# Designing a minibinder for an FHA domain-containing protein

The target is an FHA domain-containing protein from Pycnococcus provasolii.

Target sequence: MISSTRCGFPSKNNVAAHPRRLCRPRLTLEKAASARCLRTSALRLIPSGSGDCGHLYDDPSECPTLPDIITLPDAGTSLLVGREVDGEGCIALPTVSGVHARVDVSGNGGVTVTDLDSTNGTYVENDTCDANRPTPLQVGKTVTFGDPFLAKFTLVDDSE

Starting binder sequence: SLLEEAAEIAHRLSGISREPARYFIMLLIRKARKRGLELSAERLRRDPNYLEEWMRIFRGSKDEGFLMMIARFSRRVKARAAQ

Backbone model:
């Protein structure tokens, strides 16, 4: 999104709106454009499962490779994760729901994971996420999208 | 705990490694609880067919990954029971 000029302007709410026939034109206070951070997103989900596939396949040669690194989006945005999700959040595994979870990056860079009532669950570390409730995910901690062997990831911040 | 006890039994019956066996049991317990059901630790200990009865209940599931896991565990259990 490119429509906004950087804005750090203070809020100006000193004037009461009063019903008068000579009403000042109502100023539409456009929300300040999202704060301009020069940071590119450096938050990534690095696959960190064992890669064992013995829960799904008899023949180890049928074992899929671990998923690609998932680069999280810029602050203030969200990423869907799932087997049928297009793009960055795609995890093409039978143990991952079609639309499994949502990852939200807050304006100040915090990460939450929201399980979207997935079939096999979403887990932060060893804790089951309640469906449709955001769960914080800290850098260095793991999130699992249904499958702890093939779809476990560690949140990493590469912004140095 | 129920999860750890059931996982050990599943491992012994199937020969599948303990970590995948525990994962399968965790999912089984999760899915049972969504239907308002609980695995019984006492029956699990006493009845070697109890886990198979539970797997049969979920063979109608729409979760393809879980069906693959059920099929694999069932095949391994049957193979070990034969020898």

Every structure and binding effect described here is a computer prediction, not a measurement.

## The edge by target Asp58

Problem: The starting design is the first baseline. Binder Arg75, in helix 5, forms a salt bridge with target Asp58. What does swapping Arg75 to Lys do?

Solution: The modelled interaction is essentially unchanged, and the baseline stays. Lysine makes the same salt bridge, so either positive side chain seems to serve.

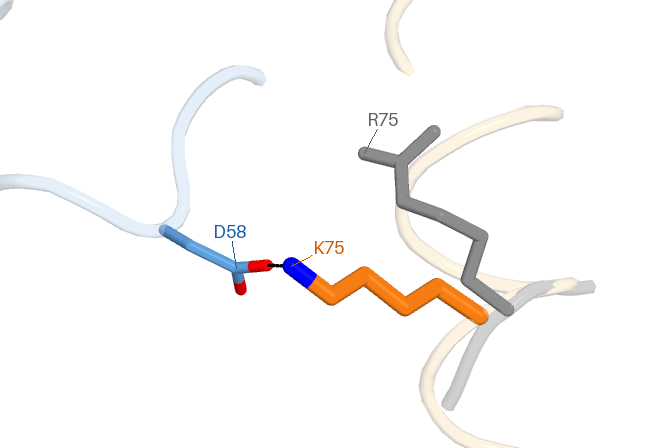
Arg75 to Lys beside target Asp58, with the old side chain gray, the new one orange and target residues blue. Dashes in these pictures mark polar contacts in a single prediction; only those that persist from model to model count as bonds in the text.

## Helix 2 and its surroundings

Problem: Binder Tyr23 rests against target His55, Pro148 and Phe149 and hydrogen-bonds to the backbone of Gly146. How does Tyr23 to Arg fare?

Solution: The modelled interaction gets much weaker, and the variant cannot be placed reliably on the target. A flexible, charged chain is probably a poor substitute for a flat ring among these cyclic side chains.

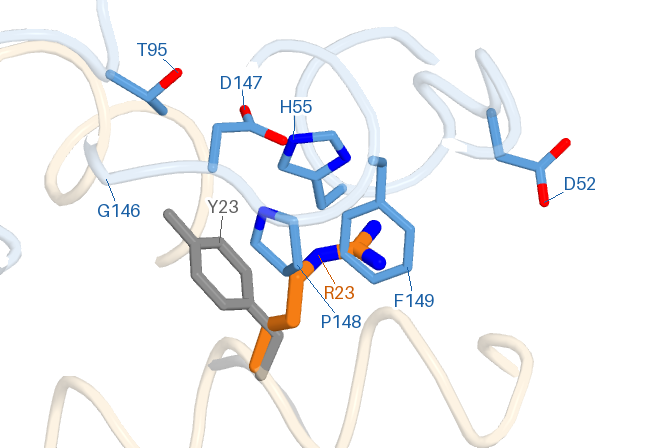
Tyr23 to Arg, overlaid on the baseline pose, near target His55, Gly146, Pro148 and Phe149.

Problem: Binder Glu19 lies against target Phe149, while binder Arg30 only grazes the target's Ser118 to Gly121 loop, Tyr123 and Thr128. What follows from Glu19 to Phe together with Arg30 to Lys?

Solution: The pair greatly weakens the modelled interaction. No trustworthy binding arrangement emerges, and the loss cannot be assigned to either swap.

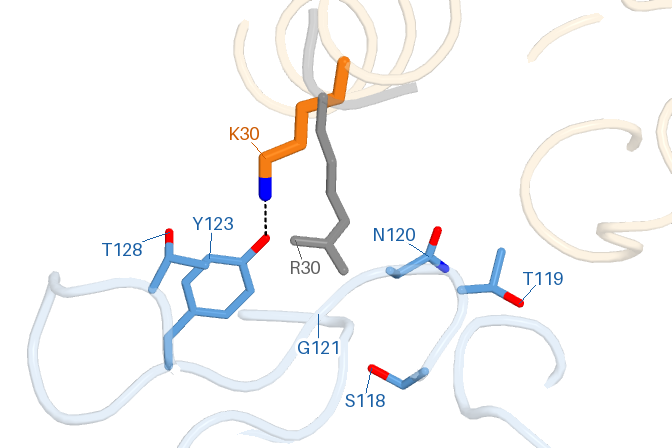
Arg30 to Lys near target Ser118, Thr119, Asn120 and Tyr123.

Problem: Binder Tyr23 has its ring contacts and its bond to target Gly146, and binder Asp63, in a loop, touches target Thr119. What about Tyr23 to Phe with Asp63 to Glu?

Solution: This variant's modelled interaction is weaker, and its position is uncertain. Phenylalanine lacks the hydroxyl that presumably bonds to Gly146, though the longer acid at position 63 could also be responsible.

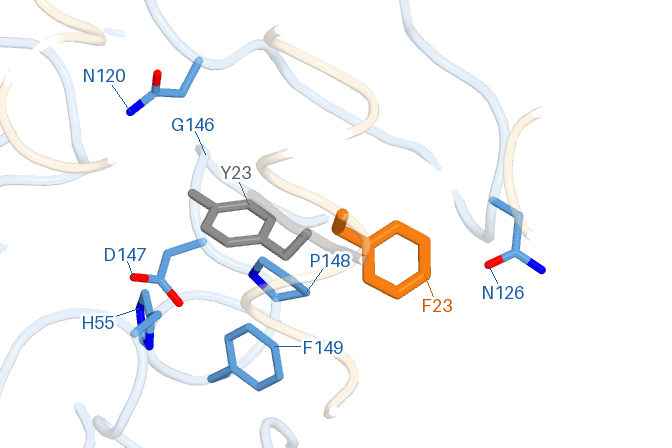
Tyr23 to Phe, overlaid on the baseline pose, near target His55, Gly146 and Phe149.

Problem: Binder Met69, in helix 5, shares target His55 with Tyr23. What happens on swapping Met69 to Leu?

Solution: Modest as the swap looks, the modelled interaction becomes far weaker, with no dependable placement. Branched leucine may fit badly where slender methionine can bend.

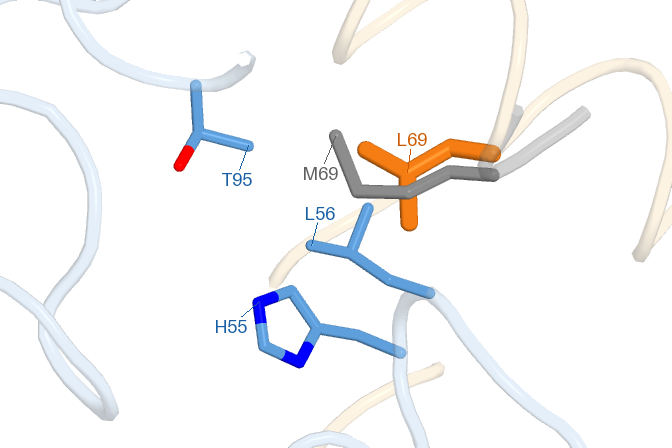
Met69 to Leu near target His55, Leu56 and Thr95.

Problem: Binder Arg30 makes only glancing contact around target Ser118 to Gly121. What is the effect of Arg30 to Val alone?

Solution: A large weakening of the modelled interaction follows, and the binder's location becomes unclear. Arginine's sparse contacts do not explain this, although valine lacks its reach and is less comfortable in a helix.

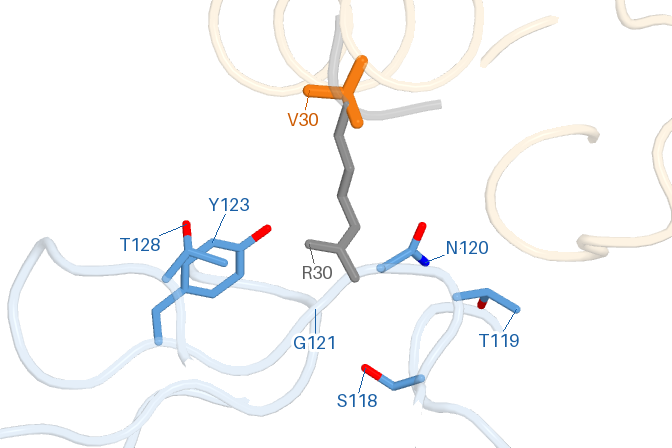
Arg30 to Val near target Ser118, Thr119, Asn120 and Tyr123.

Problem: Binder Leu27 sits against target Asn120. How does Leu27 to Trp compare?

Solution: The modelled interaction gets weaker, and the complex is too uncertain to read contacts from. The bulky indole may crowd the target's loop. None of the swaps so far is carried forward.

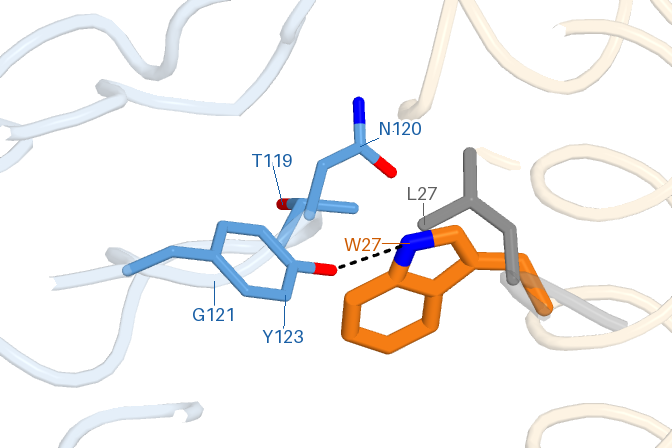
Leu27 to Trp near target Thr119, Asn120 and Tyr123.

## Helices 4 and 5

Problem: Binder Met55, in helix 4, has no lasting contact with the target. What does Met55 to Leu change?

Solution: The modelled interaction gets stronger, and this variant becomes the baseline. Leucine makes no lasting contact either, and binder Asp63 leaves target Thr119. The contacts offer no explanation, but leucine might steady the binder's own fold.

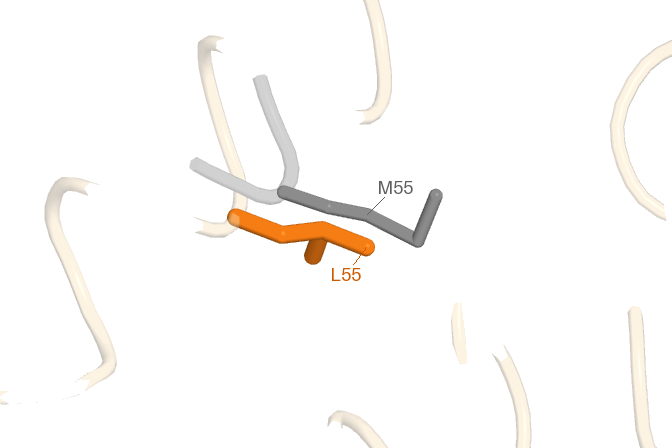
Met55 to Leu in the binder, with no target residue near enough to draw.

Problem: Binder Arg72 forms a salt bridge with target Asp58, hydrogen-bonds to the backbones of Gly54 and Tyr57, and lies along Leu56. What comes of Arg72 to Tyr?

Solution: Tyrosine weakens the modelled interaction, so the baseline stands. The binder shifts, and Tyr72 bonds to target Asp52 while touching Gly54, His55 and Phe149. Binder Pro20 and Tyr23 lose target His55. The new contacts apparently cannot replace arginine's charge pairing and backbone bonds.

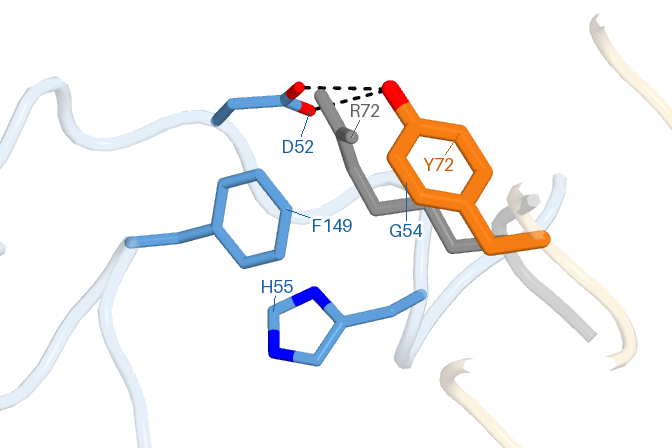
Arg72 to Tyr, with the old binder overlaid on the new pose, near target Asp52, Gly54, His55 and Phe149.

Problem: Binder Gly65, in helix 5, makes a backbone-to-backbone hydrogen bond with target Pro94. What is the result of Gly65 to Ala?

Solution: With alanine the modelled interaction grows stronger, and the swap joins Leu55 in the baseline. Ala65 nestles against target Pro94 and Thr95. Elsewhere, binder Tyr23 gains target Asp147 and binder Asp63 regains Thr119, while binder Lys31 loses its hydrogen bonds and Met68 leaves Pro94. The methyl group probably fills a small gap and may stabilize the helix.

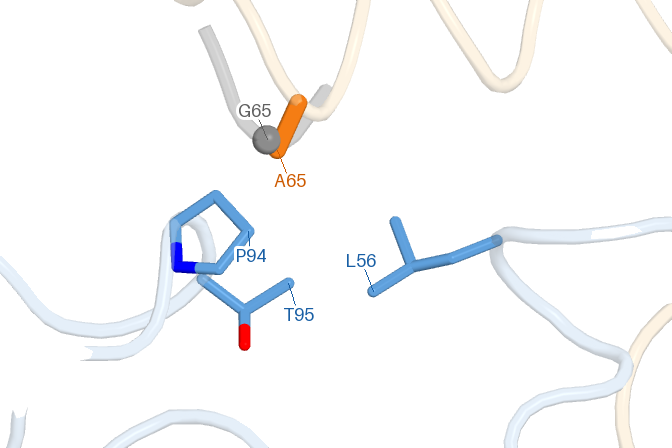
Gly65 to Ala beside target Leu56, Pro94 and Thr95.

## Across both contact helices

Problem: Binder Lys34 pairs with target Asp117 and bonds to the Ser118 backbone, while binder Arg76 pairs with target Asp58. How do Lys34 to Tyr and Arg76 to Ile fare together?

Solution: The modelled interaction is far weaker, and both swaps are dropped. Tyr34 finds no stable partner, Ile76 only brushes Asp58, and binder Leu27 and Arg30 lose contacts with the target's loop. Removing positive charges that face aspartates is a likely cause, though their shares cannot be separated.

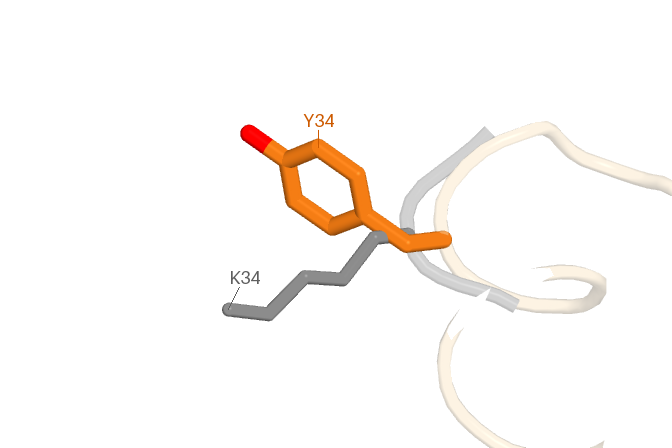
Lys34 to Tyr, with the old binder overlaid on the new pose and no target residue near enough to draw.

Problem: Binder Pro20 touches target Gly54 and His55, and binder Met68 touches target Tyr57. What do Pro20 to His and Met68 to Ile do together?

Solution: They make the modelled interaction much stronger, and both enter the baseline. His20 keeps proline's partners, reaches target Phe149 and hydrogen-bonds to Asp52, while Ile68 settles against target Leu56. The gain comes even though binder Glu19 now sits near the like-charged Asp52 and binder Asp63 leaves Thr119. Histidine's polar ring and isoleucine's hydrophobic fit are both plausible contributors, but neither is tested alone.

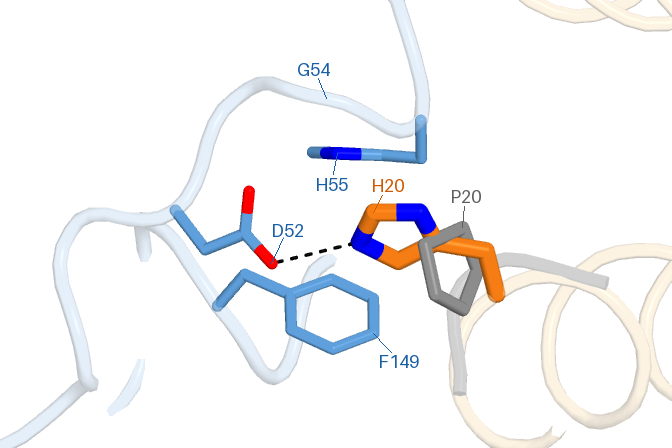
Pro20 to His among target Asp52, Gly54, His55 and Phe149.

Problem: In this baseline, binder Arg30 bonds to the backbones of target Ser118 and Thr119 and leans on Thr119 and Asn120. Binder Arg76 still pairs with target Asp58. What about Arg30 to Ser with Arg76 to Phe?

Solution: The result is a weaker modelled interaction, and the baseline holds. Ser30 has no persistent contact and Phe76 scarcely meets Asp58. Binder Lys31 and Asp63 regain target Asn120 and Thr119, respectively, but that seems too little to replace the arginines. Either swap could account for the loss.

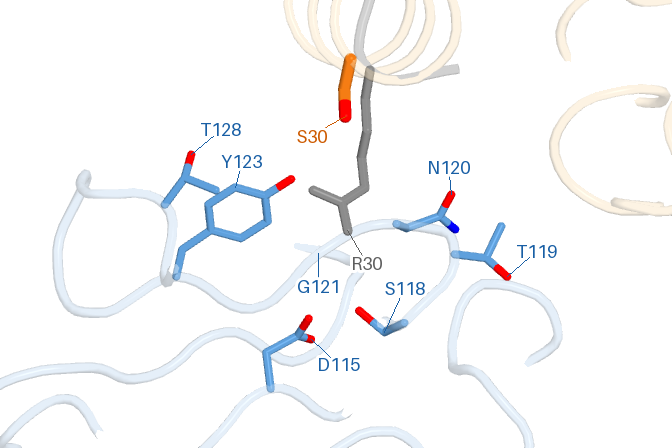
Arg30 to Ser near target Ser118, Thr119 and Asn120.

## Along helix 2 and at the rim

Problem: Binder Leu27 still rests on target Asn120. What happens with Leu27 to Gln?

Solution: The modelled interaction weakens, so leucine stays. Gln27 keeps the contact and bonds to the Asn120 backbone, and binder Lys31 also bonds to Asn120. These bonds may not repay the cost of taking a polar group out of water. Taken with the tryptophan variant, this suggests a preference for a medium-sized nonpolar side chain.

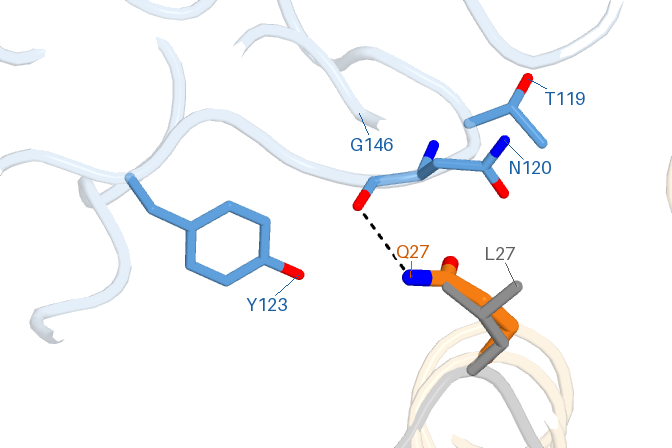
Leu27 to Gln near target Thr119, Asn120 and Tyr123.

Problem: Binder Glu19 touches target Phe149 and lies near the like-charged Asp52, while binder Arg76 pairs with target Asp58. How does Glu19 to Tyr with Arg76 to Lys turn out?

Solution: Here the modelled interaction gets weaker, and neither swap is kept. Tyr19 still touches Phe149 with the charge conflict gone, and Lys76 keeps the salt bridge. The contacts explain neither the loss nor which swap causes it.

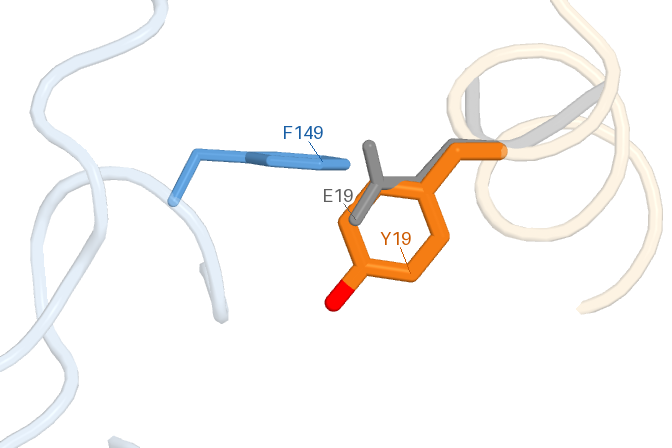
Glu19 to Tyr beside target Phe149.

## The resulting complex

The best design carries Met55 to Leu, Gly65 to Ala, Pro20 to His and Met68 to Ile. Its modelled interaction is much stronger than that of the starting design, and its interface is predicted with confidence.

Final binder sequence: SLLEEAAEIAHRLSGISREHARYFIMLLIRKARKRGLELSAERLRRDPNYLEEWLRIFRGSKDEAFLIMIARFSRRVKARAAQ

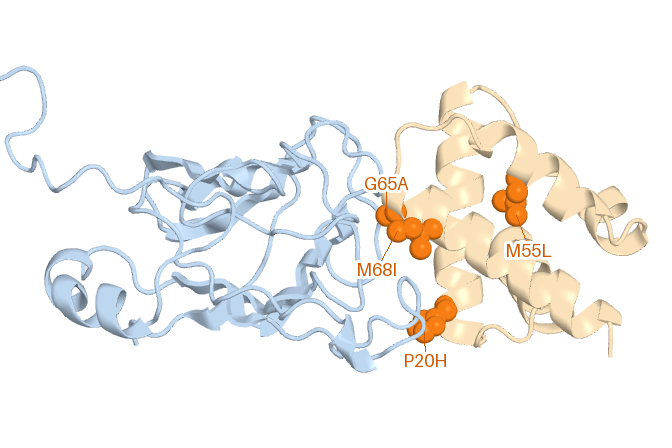
The whole final complex, with the target pale blue, the binder pale orange and side chains that differ from the start as orange spheres.

## What this target wants

On binder helix 2, the predictions favor tyrosine at 23, with its ring against target His55, Pro148 and Phe149 and a hydrogen bond to Gly146. They favor medium-sized, nonpolar Leu27 against target Asn120, and long, positive Arg30 and Lys34 reaching the backbone around target Ser118. His20 suits the site by target Asp52, although its support comes jointly with Ile68.

On binder helix 5, they favor small Ala65 against target Pro94 and Thr95, with hydrophobic Ile68 and flexible Met69 against target Leu56. Positive side chains at 72, 75 and 76 face target Asp58, with arginine preferred to tyrosine at 72 and lysine about as good as arginine at 75. Away from the interface, they favor leucine at binder position 55.

The single swaps argue against arginine at 23, tryptophan or glutamine at 27, valine at 30, leucine at 69 and tyrosine at 72. Aromatic residues at 19 and replacements for Lys34 or Arg76 also fare poorly in the predictions, but appear only in paired swaps, so those cautions are less certain.